Target: quinol monooxygenase YgiN from *Gallaecimonas pentaromativorans*, possibly one domain of it: MHEELAVVATIVAEQGFEAEVLAALKAVELKTQDEDGCLYYHLYRDSADSTRLVMLERWRDQAALDAHIAAAPFQALAQALEGKAQLQVTTLSREP
Starting binder, a nanobody, numbered like the target sequentially along the chain: QVQLVESGGGLVQPGGSLRLSCAASGFDIRFYNMAWFRQAPGKEREGVSWLRVVDGSTTYVDSVKDRFTISRHNANNTVYLQMNMLKPEDTAIYYCAAANLFTRSDSSEAYDYWGQGTQVTVSS

This is the structural model for those sequences.
């Protein structure tokens, strides 16, 4: 049984913070690539709604995702974007 | 569909303890600031305890400091409030609430998702 997880994080910047939010998300995208258990971590823009950014992620297991949340890149992102964006997150288990 | 369901309330004597649970569904609590609020009869809703995603910090209103502990159990997607040394003034409906991790404010207006509440009554 594979414990792989996928995460879909949808981000919409508050008015006036669009460039700052995009830059912060790109920084975390780059830094996360080397984290243990990170299988995929890439930022996308919704082609039908340019205000919506999506981080698509795949993690080896729950422990890897927990480590990412505790890690400096993610913590710095969360601090930098406080009050500047709205976030919705869905965590998915891979169907066998 | 997002849902928060509180449980564990009840009637307890002064000095007693209760453990409240808040089971979340439809979202992953690891990505949300979680909080407990309470509302006593005839009073405005007030914040009790906050658990933030950034650094995992916990804070408490002064009246419950050192008596109440907020925690979470990620495997069950559940937040807890351990309430010790309960006093009659702790009598209230207790609500669980969630705000996305980018939310700055501790006020009730900043919280997006709310449970229906669980009654805690402290009397002899």
């Amino acid at each position: 049984m594979h414990e792989e997880l996928a995460v879909v994080a949808t981000i919409v910047a508050e008015q006036g913070f669009e460039a700052e939010v995009l830059a912060a998300l790109k920084a975390v995208e780059l830094k996360t690539q080397d984290e243990d258990g990170c299988l995929y971590y890439h930022l996308y823009r919704d082609s039908a709604d340019s205000t919506r950014l999506v981080m698509l992620e795949r993690w080896r297991d729950q422990a890897a995702l927990d480590a990412h949340i505790a890690a400096a890149p993610f913590q710095a992102l969360a601090q930098a974007l406080e009050g500047k964006a709205q976030l919705q997150v869905t965590t998915l288990s891979r169907e066998p | 569909q997002v849902q928060l369901v509180e449980s564990g309330g009840g009637l307890v004597q002064p000095g007693g303890s209760l453990r409240l649970s808040c089971a979340a569904s439809g979202f992953d609590i690891r990505f949300y600031n979680m909080a407990w609020f309470r509302q006593a009869p005839g009073k405005e809703r007030e914040g009790v305890s906050w658990l933030r995603v950034v650094d995992g910090s916990t804070t408490y209103v002064d009246s419950v400091k050192d008596r109440f502990t907020i925690s979470r159990h990620n495997a069950n997607n559940t937040v807890y409030l351990q309430m010790n040394m309960l006093k009659p003034e702790d009598t209230a409906i207790y609500y669980c609430a969630a705000a996305n991790l980018f939310t700055r404010s501790d006020s009730s207006e900043a919280y997006d998702y709310w449970g229906q509440g669980t009654q805690v009554t402290v009397s002899s």

Structures and outcomes alike are computed here: each effect reflects how a structure prediction model rates the interface, and no experiment has confirmed any of them.

## Round 1: N100I and T103V

Problem: Both mutations fall in the binder's third binding loop, CDR3. In the template, here the starting design, binder N100 hydrogen-bonds to target Q86 and rests against target L87. Binder T103 only comes near target E82. Does the pair N100I and T103V bring about stronger predicted binding than the template's?

Solution: No, predicted binding weakens, and by a large margin. The model no longer settles on a trustworthy placement, so no new contacts can be read. A likely factor is that isoleucine cannot replace asparagine's side-chain hydrogen bond, though the pair doesn't show which mutation does the harm. The template stays.

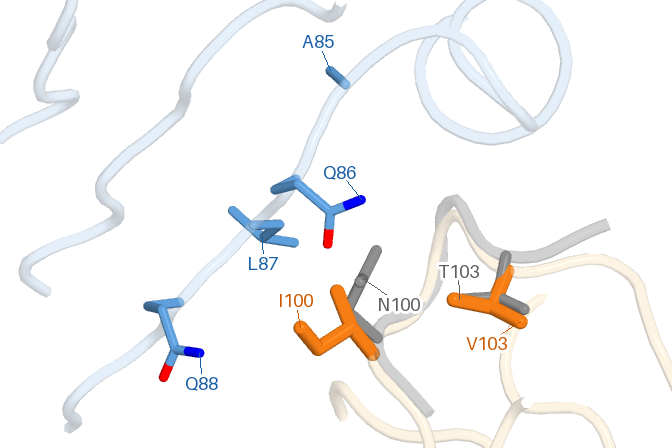
Close-up of N100I and T103V, with the old side chains in gray, the new ones in orange and target residues A85, Q86, L87 and Q88 in blue. Throughout, dashed lines are the polar contacts of just the one model drawn; only those that persist from model to model count as bonds in the text.

## Round 2: Y32I

Problem: Binder Y32 sits in the first binding loop, CDR1, close to target L87, Q88 and V89 but without a firm grip on any of them. Isoleucine is greasy too, but has no ring. What does Y32I do to the predicted strength of the complex?

Solution: It weakens it. I32 makes no lasting contact with the target, and elsewhere binder L101 loses its packing against target F74. Losing the flat aromatic ring is a plausible cause. Y32 stays in the template.

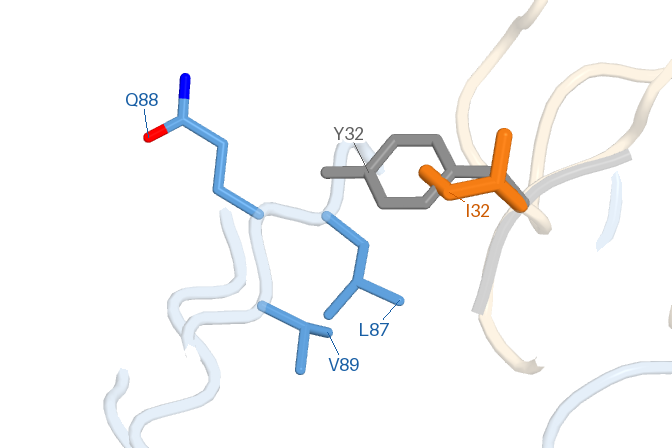
Close-up of Y32I beside target residues L87, Q88 and V89.

## Round 3: R30E and F102M

Problem: Binder R30, in CDR1, forms a salt bridge with target D66 and lies against target I69. Binder F102, in CDR3, packs against target A78, L81, A85 and L87, while its backbone hydrogen-bonds to the backbone of target G83. Estimate whether R30E with F102M improves, impairs or maintains predicted binding.

Solution: It likely impairs it, severely. The predicted complex loses its definition, leaving no contacts to compare. R30E probably contributes by setting a negative charge near the negative D66, but F102M changes at the same time and the blame can't be divided. Neither mutation is kept.

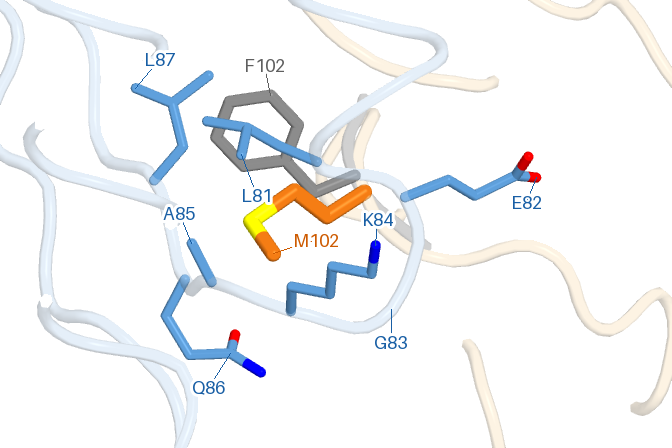
Close-up of F102M, the variant laid onto the earlier design's pose, with target residues L81, E82, G83, K84, A85, Q86 and L87.

## Round 4: F102E

Problem: Now F102 changes alone. The template's phenylalanine still fills the greasy patch of target A78, L81, A85 and L87, with its backbone bonded to target G83. We are trying to decide which designs to keep, so may I ask whether the F102E variant should bind the target worse than the template, as far as the model can tell?

Solution: Yes, much worse than the template by prediction. No dependable pose emerges. The likely reason is that glutamate brings a charge to a patch that suits a nonpolar ring. F102 stays.

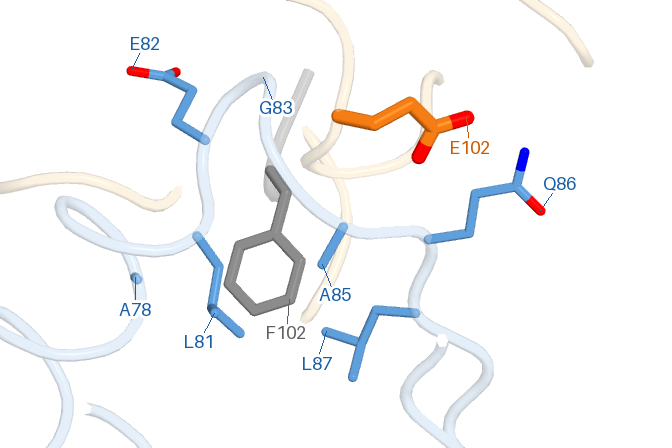
Close-up of F102E with target residues A78, L81, E82, G83, A85, Q86 and L87.

## Round 5: Y32F

Problem: Back to binder position 32 in CDR1, near target L87, Q88 and V89. Phenylalanine keeps tyrosine's ring and drops its hydroxyl. Would Y32F likely compromise the predicted hold of the binder on the target?

Solution: Unlikely; the predicted hold tightens. F32 itself has no lasting contact. Elsewhere, binder R104 gains packing on target G83, while N100 gives up its hydrogen bond to target Q86. Set beside Y32I, this suggests that the ring matters here and the hydroxyl does not. Y32F joins the template.

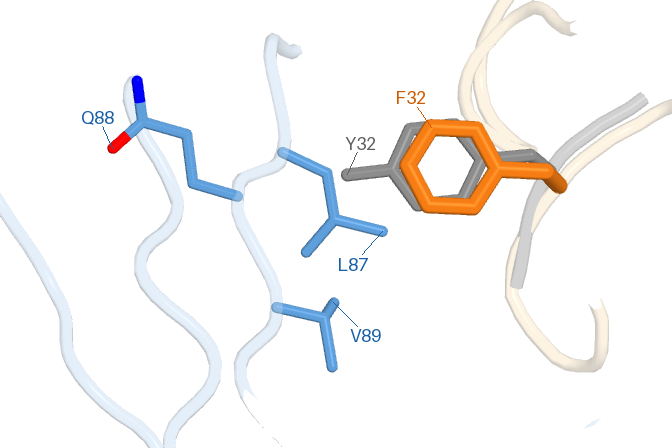
Close-up of Y32F beside target residues L87, Q88 and V89.

## Round 6: D28S, V54D, N100Q and F102Y

Problem: Four mutations arrive together. In the template, binder D28 (CDR1) hydrogen-bonds to target T91 and packs on it. V54, in the second binding loop, CDR2, packs on target A78 and Q79. N100 packs on target L87. F102 covers target I11, L81, A85 and L87, with its backbone bonded to G83. Is this variant a poorer predicted binder than the template?

Solution: Yes, a far poorer binder by prediction, with no reliable placement left to inspect. V54D may hurt by putting a charge where a nonpolar side chain met A78, but nothing here separates the four. All are dropped.

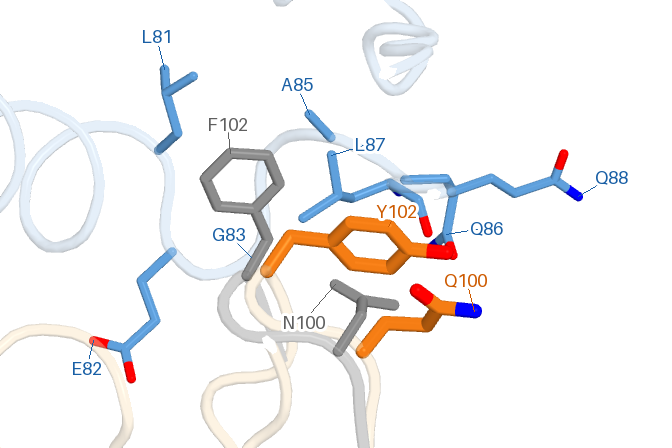
Close-up of F102Y and N100Q, the variant laid onto the earlier design's pose, with target residues L81, E82, G83, A85, Q86, L87 and Q88.

## Round 7: V54I

Problem: Binder V54, in CDR2, packs on target A78 and Q79. Isoleucine is just as nonpolar and slightly larger. Does V54I bring about stronger predicted binding than the template's?

Solution: No, predicted binding weakens greatly. The model cannot place the variant with confidence. Since polarity hardly changes, the added size is the likeliest problem, which would mean there is little spare room at this spot. V54 stays.

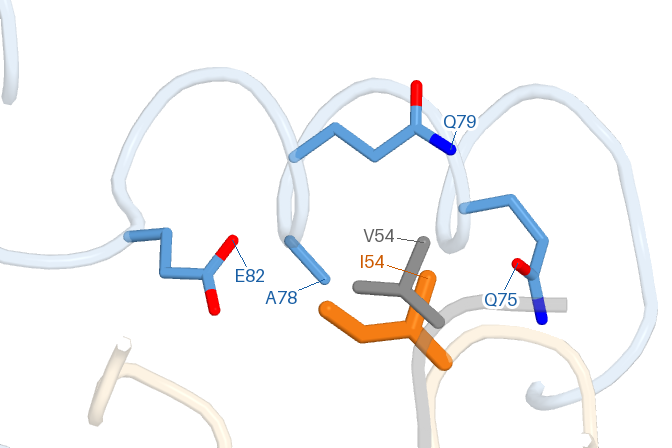
Close-up of V54I with target residues Q75, A78, Q79 and E82.

## Round 8: N100I

Problem: This mutation appeared earlier with T103V and now stands alone. In the current template, binder N100 in CDR3 packs on target L87. What does N100I do to the predicted strength of the complex?

Solution: It weakens it, again by a large margin and again without a trustworthy pose. N100I is therefore enough to do the damage by itself, at least in this template. The likely reason is that the position favors a polar side chain over a purely greasy one. N100 stays.

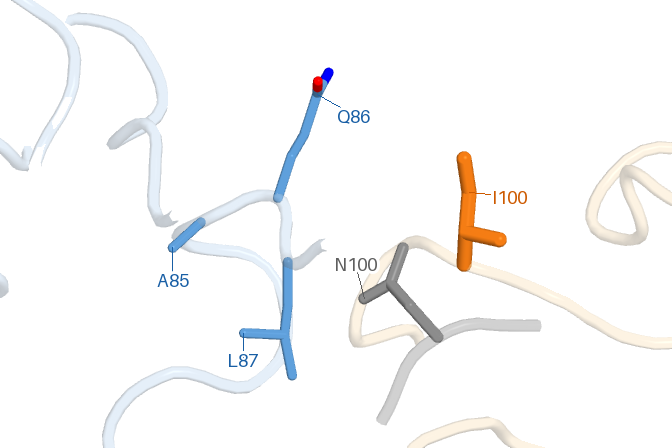
Close-up of N100I with target residues A85, Q86 and L87.

## Round 9: V53I and D55G

Problem: Binder V53 and D55 flank V54 in CDR2. Each uses its backbone, not its side chain, to hydrogen-bond to target Q75. Estimate whether V53I with D55G improves, impairs or maintains predicted binding.

Solution: It likely improves it. I53 and G55 both keep their backbone hydrogen bonds to Q75, as can happen when the side chain isn't the part doing the holding. Elsewhere, binder R104 gains a salt bridge with target E82 and loses its packing on G83. That salt bridge may help, but the gain can't be assigned to either mutation. Both join the template.

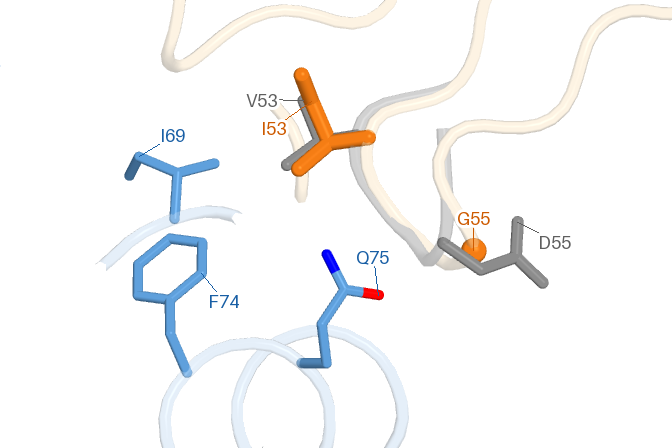
Close-up of V53I and D55G with target residues I69, F74 and Q75.

## Round 10: D106I

Problem: Binder D106 lies in CDR3 but has no lasting contact with the target. The mutation trades an acidic side chain for a greasy one. We are trying to decide which designs to keep, so may I ask whether the D106I variant should bind worse than the template, by prediction?

Solution: No, it should bind better, the model suggests. I106 doesn't make lasting contact with the target either, so the contacts leave this gain unexplained. D106I joins the template.

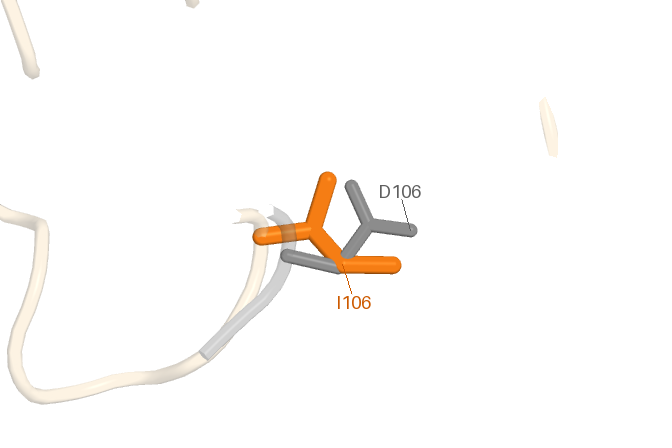
Close-up of D106I, with no target residue close enough to be drawn.

## Round 11: D28L, V54H, L101W and R104Y

Problem: In the template, binder D28 hydrogen-bonds to target T91 and packs on it, and V54 packs on target A78 and Q79. In CDR3, L101 nestles against target F74, A78 and L87, and R104 lies along target E82 and G83. Would these four mutations likely compromise the predicted hold on the target?

Solution: Yes, likely compromising it badly. The interface can no longer be modelled with confidence. R104Y removes a positive charge beside the acidic E82, a plausible part of the loss, but the four mutations can't be told apart. None is kept.

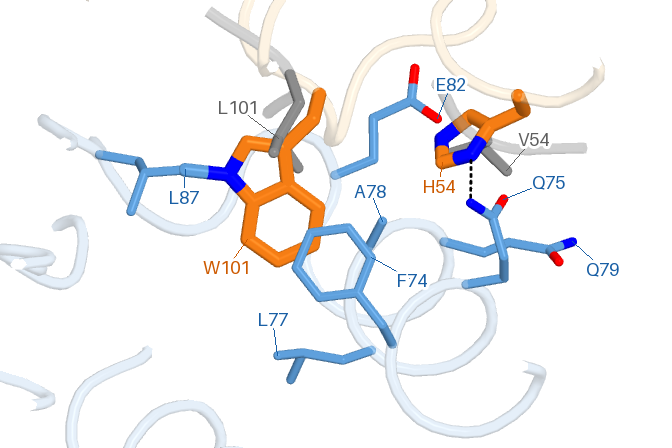
Close-up of L101W and V54H with target residues F74, Q75, L77, A78, Q79, E82 and L87.

## Round 12: F102G and T103Y

Problem: In the template, binder F102 packs on target L81, A85 and L87, and its backbone bonds to that of target G83. Its neighbor T103 only approaches target E82. The mutations strip one side chain away and enlarge the next. Is this variant a poorer predicted binder than the template?

Solution: Yes, a much poorer binder by prediction. This time the contacts are readable: G102 keeps the backbone hydrogen bond to G83, Y103 forms a new one to target Q86, and binder R30 packs on target I69. These don't make up the difference, probably because glycine has no side chain to cover the greasy patch. The template is unchanged.

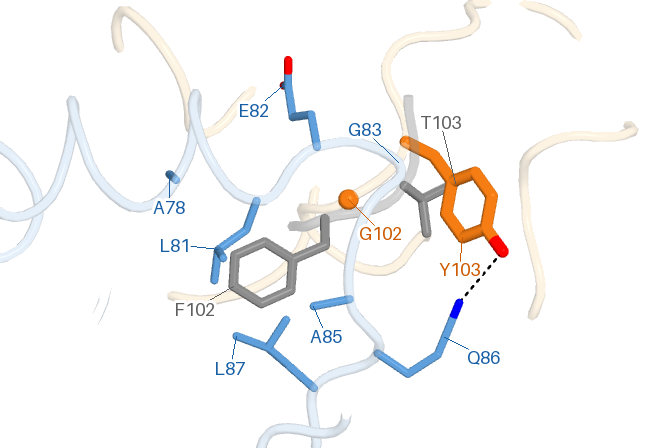
Close-up of F102G and T103Y with target residues A78, L81, E82, G83, A85, Q86 and L87.

## Round 13: N100R, S105G, S107G and D112A

Problem: All four mutations are in CDR3. In the template, binder N100 lies near target Q86 and L87 without holding either firmly, while S105, S107 and D112 have no lasting contact. Does this set bring about stronger predicted binding than the template's?

Solution: Yes, stronger binding is predicted. The side chain of R100 hydrogen-bonds to the backbone of target L87, and G105 now comes near target E82. G107 and A112 still touch nothing lasting. Elsewhere, R30 packs on target I69 and F102 on A78. Arginine's long, polar side chain may well help, but the credit belongs to the set. All four join the template.

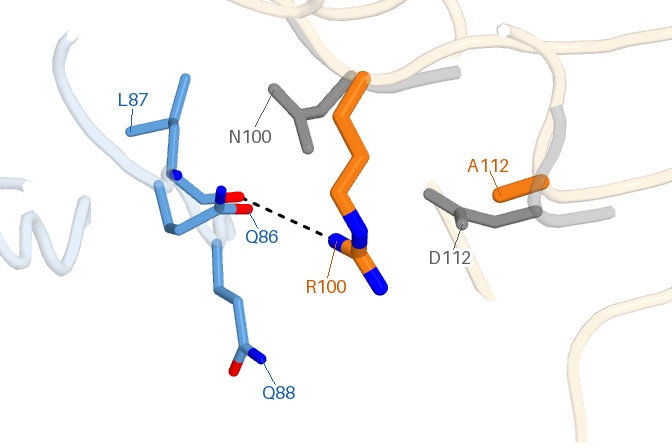
Close-up of N100R and D112A with target residues Q86, L87 and Q88.

## Round 14: R104N

Problem: Binder R104, in CDR3, lies along target E82 and G83. Asparagine is shorter and uncharged, but can still hydrogen-bond. What does R104N do to the predicted strength of the complex?

Solution: It weakens it, by a large margin. N104 does hydrogen-bond to E82, through both its backbone and its side chain, and packs on it. Contact with G83 goes, however, and binder R30 loses a hydrogen bond to target Q62. The likely lesson is that new hydrogen bonds don't repay the loss of a positive charge beside an acidic residue. R104 stays.

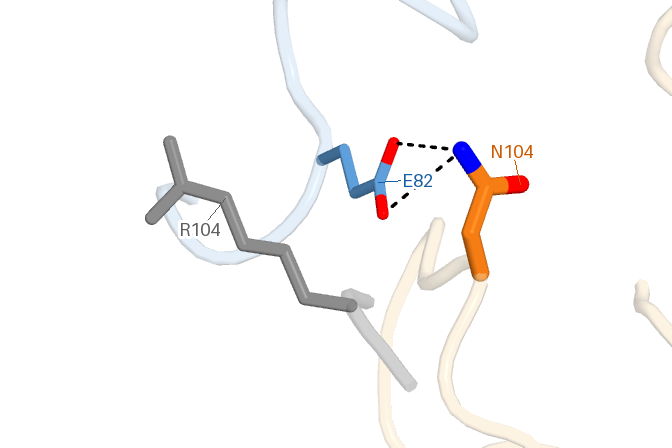
Close-up of R104N, the old binder laid onto the new pose, with target residue E82.

## Round 15: R30G

Problem: Binder R30, in CDR1, forms a salt bridge with target D66, hydrogen-bonds to target Q62 and packs on target L65 and I69. Glycine has no side chain to do any of this. Estimate whether R30G improves, impairs or maintains predicted binding.

Solution: It likely impairs it. G30 is left merely close to I69, and although binder F31 picks up packing on L65, the salt bridge is gone. Its loss is the probable reason. R30 stays.

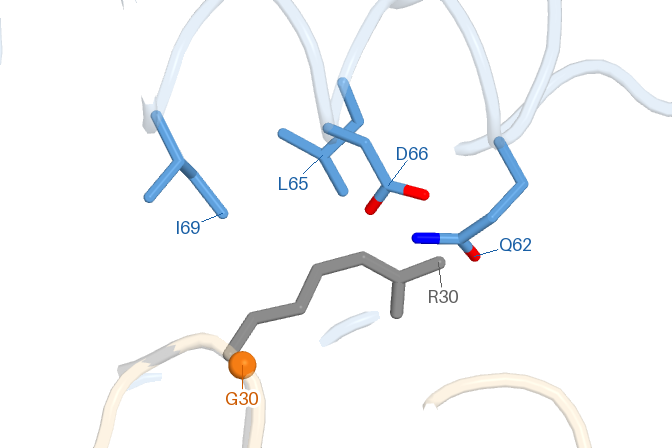
Close-up of R30G with target residues Q62, L65, D66 and I69.

## Round 16: G55A, L101F, T103I and R104H

Problem: In the template, binder G55 bonds through its backbone to target Q75, L101 packs on target F74, A78 and L87, T103 sits near target E82, and R104 lies along E82 and G83. We are trying to decide which designs to keep, so may I ask whether this variant should bind worse than the template, by prediction?

Solution: Yes, far worse than the template, the model indicates, and no dependable pose remains. L101F may crowd a spot that fits leucine, but the four mutations can't be separated. None is kept.

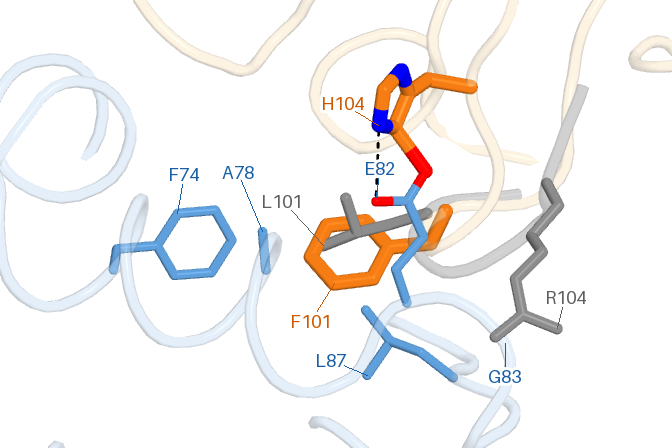
Close-up of L101F and R104H with target residues F74, A78, E82, G83 and L87.

## The best design and what the target wants

The best design is the template left by round 13. It carries Y32F, V53I, D55G, N100R, S105G, D106I, S107G and D112A, and its predicted binding is far stronger than the starting design's.

Final binder: QVQLVESGGGLVQPGGSLRLSCAASGFDIRFFNMAWFRQAPGKEREGVSWLRIVGGSTTYVDSVKDRFTISRHNANNTVYLQMNMLKPEDTAIYYCAAARLFTRGIGSEAYAYWGQGTQVTVSS

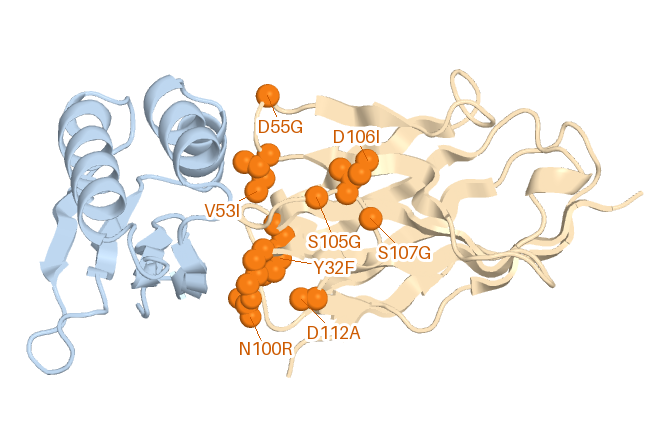
The whole final complex, with the target in pale blue, the binder in pale orange and the side chains that differ from the start as orange spheres.

The predictions favor a greasy center with charged edges. At the center, binder F102 covers target L81, A85 and L87. Glutamate fails there alone, and methionine, tyrosine and glycine fail in company, so phenylalanine is the safe choice. V54 should stay small and nonpolar, since even isoleucine costs a great deal. L101 looks well fitted, but its replacements were only tried within groups.

At the edges, the target's acidic residues call for positive charge: R30 for D66, and R104 for E82. Avoid neutral replacements at both, and be wary of acidic ones. Position 32 favors an aromatic ring without a hydroxyl. Position 100 rejects isoleucine; arginine looks promising there, though it arrived with other mutations.

Positions 53 and 55 hold target Q75 through their backbones, so their side chains may be freer to vary, but only the pair V53I and D55G has support. D106I is a reminder that a residue can matter to the prediction without touching the target.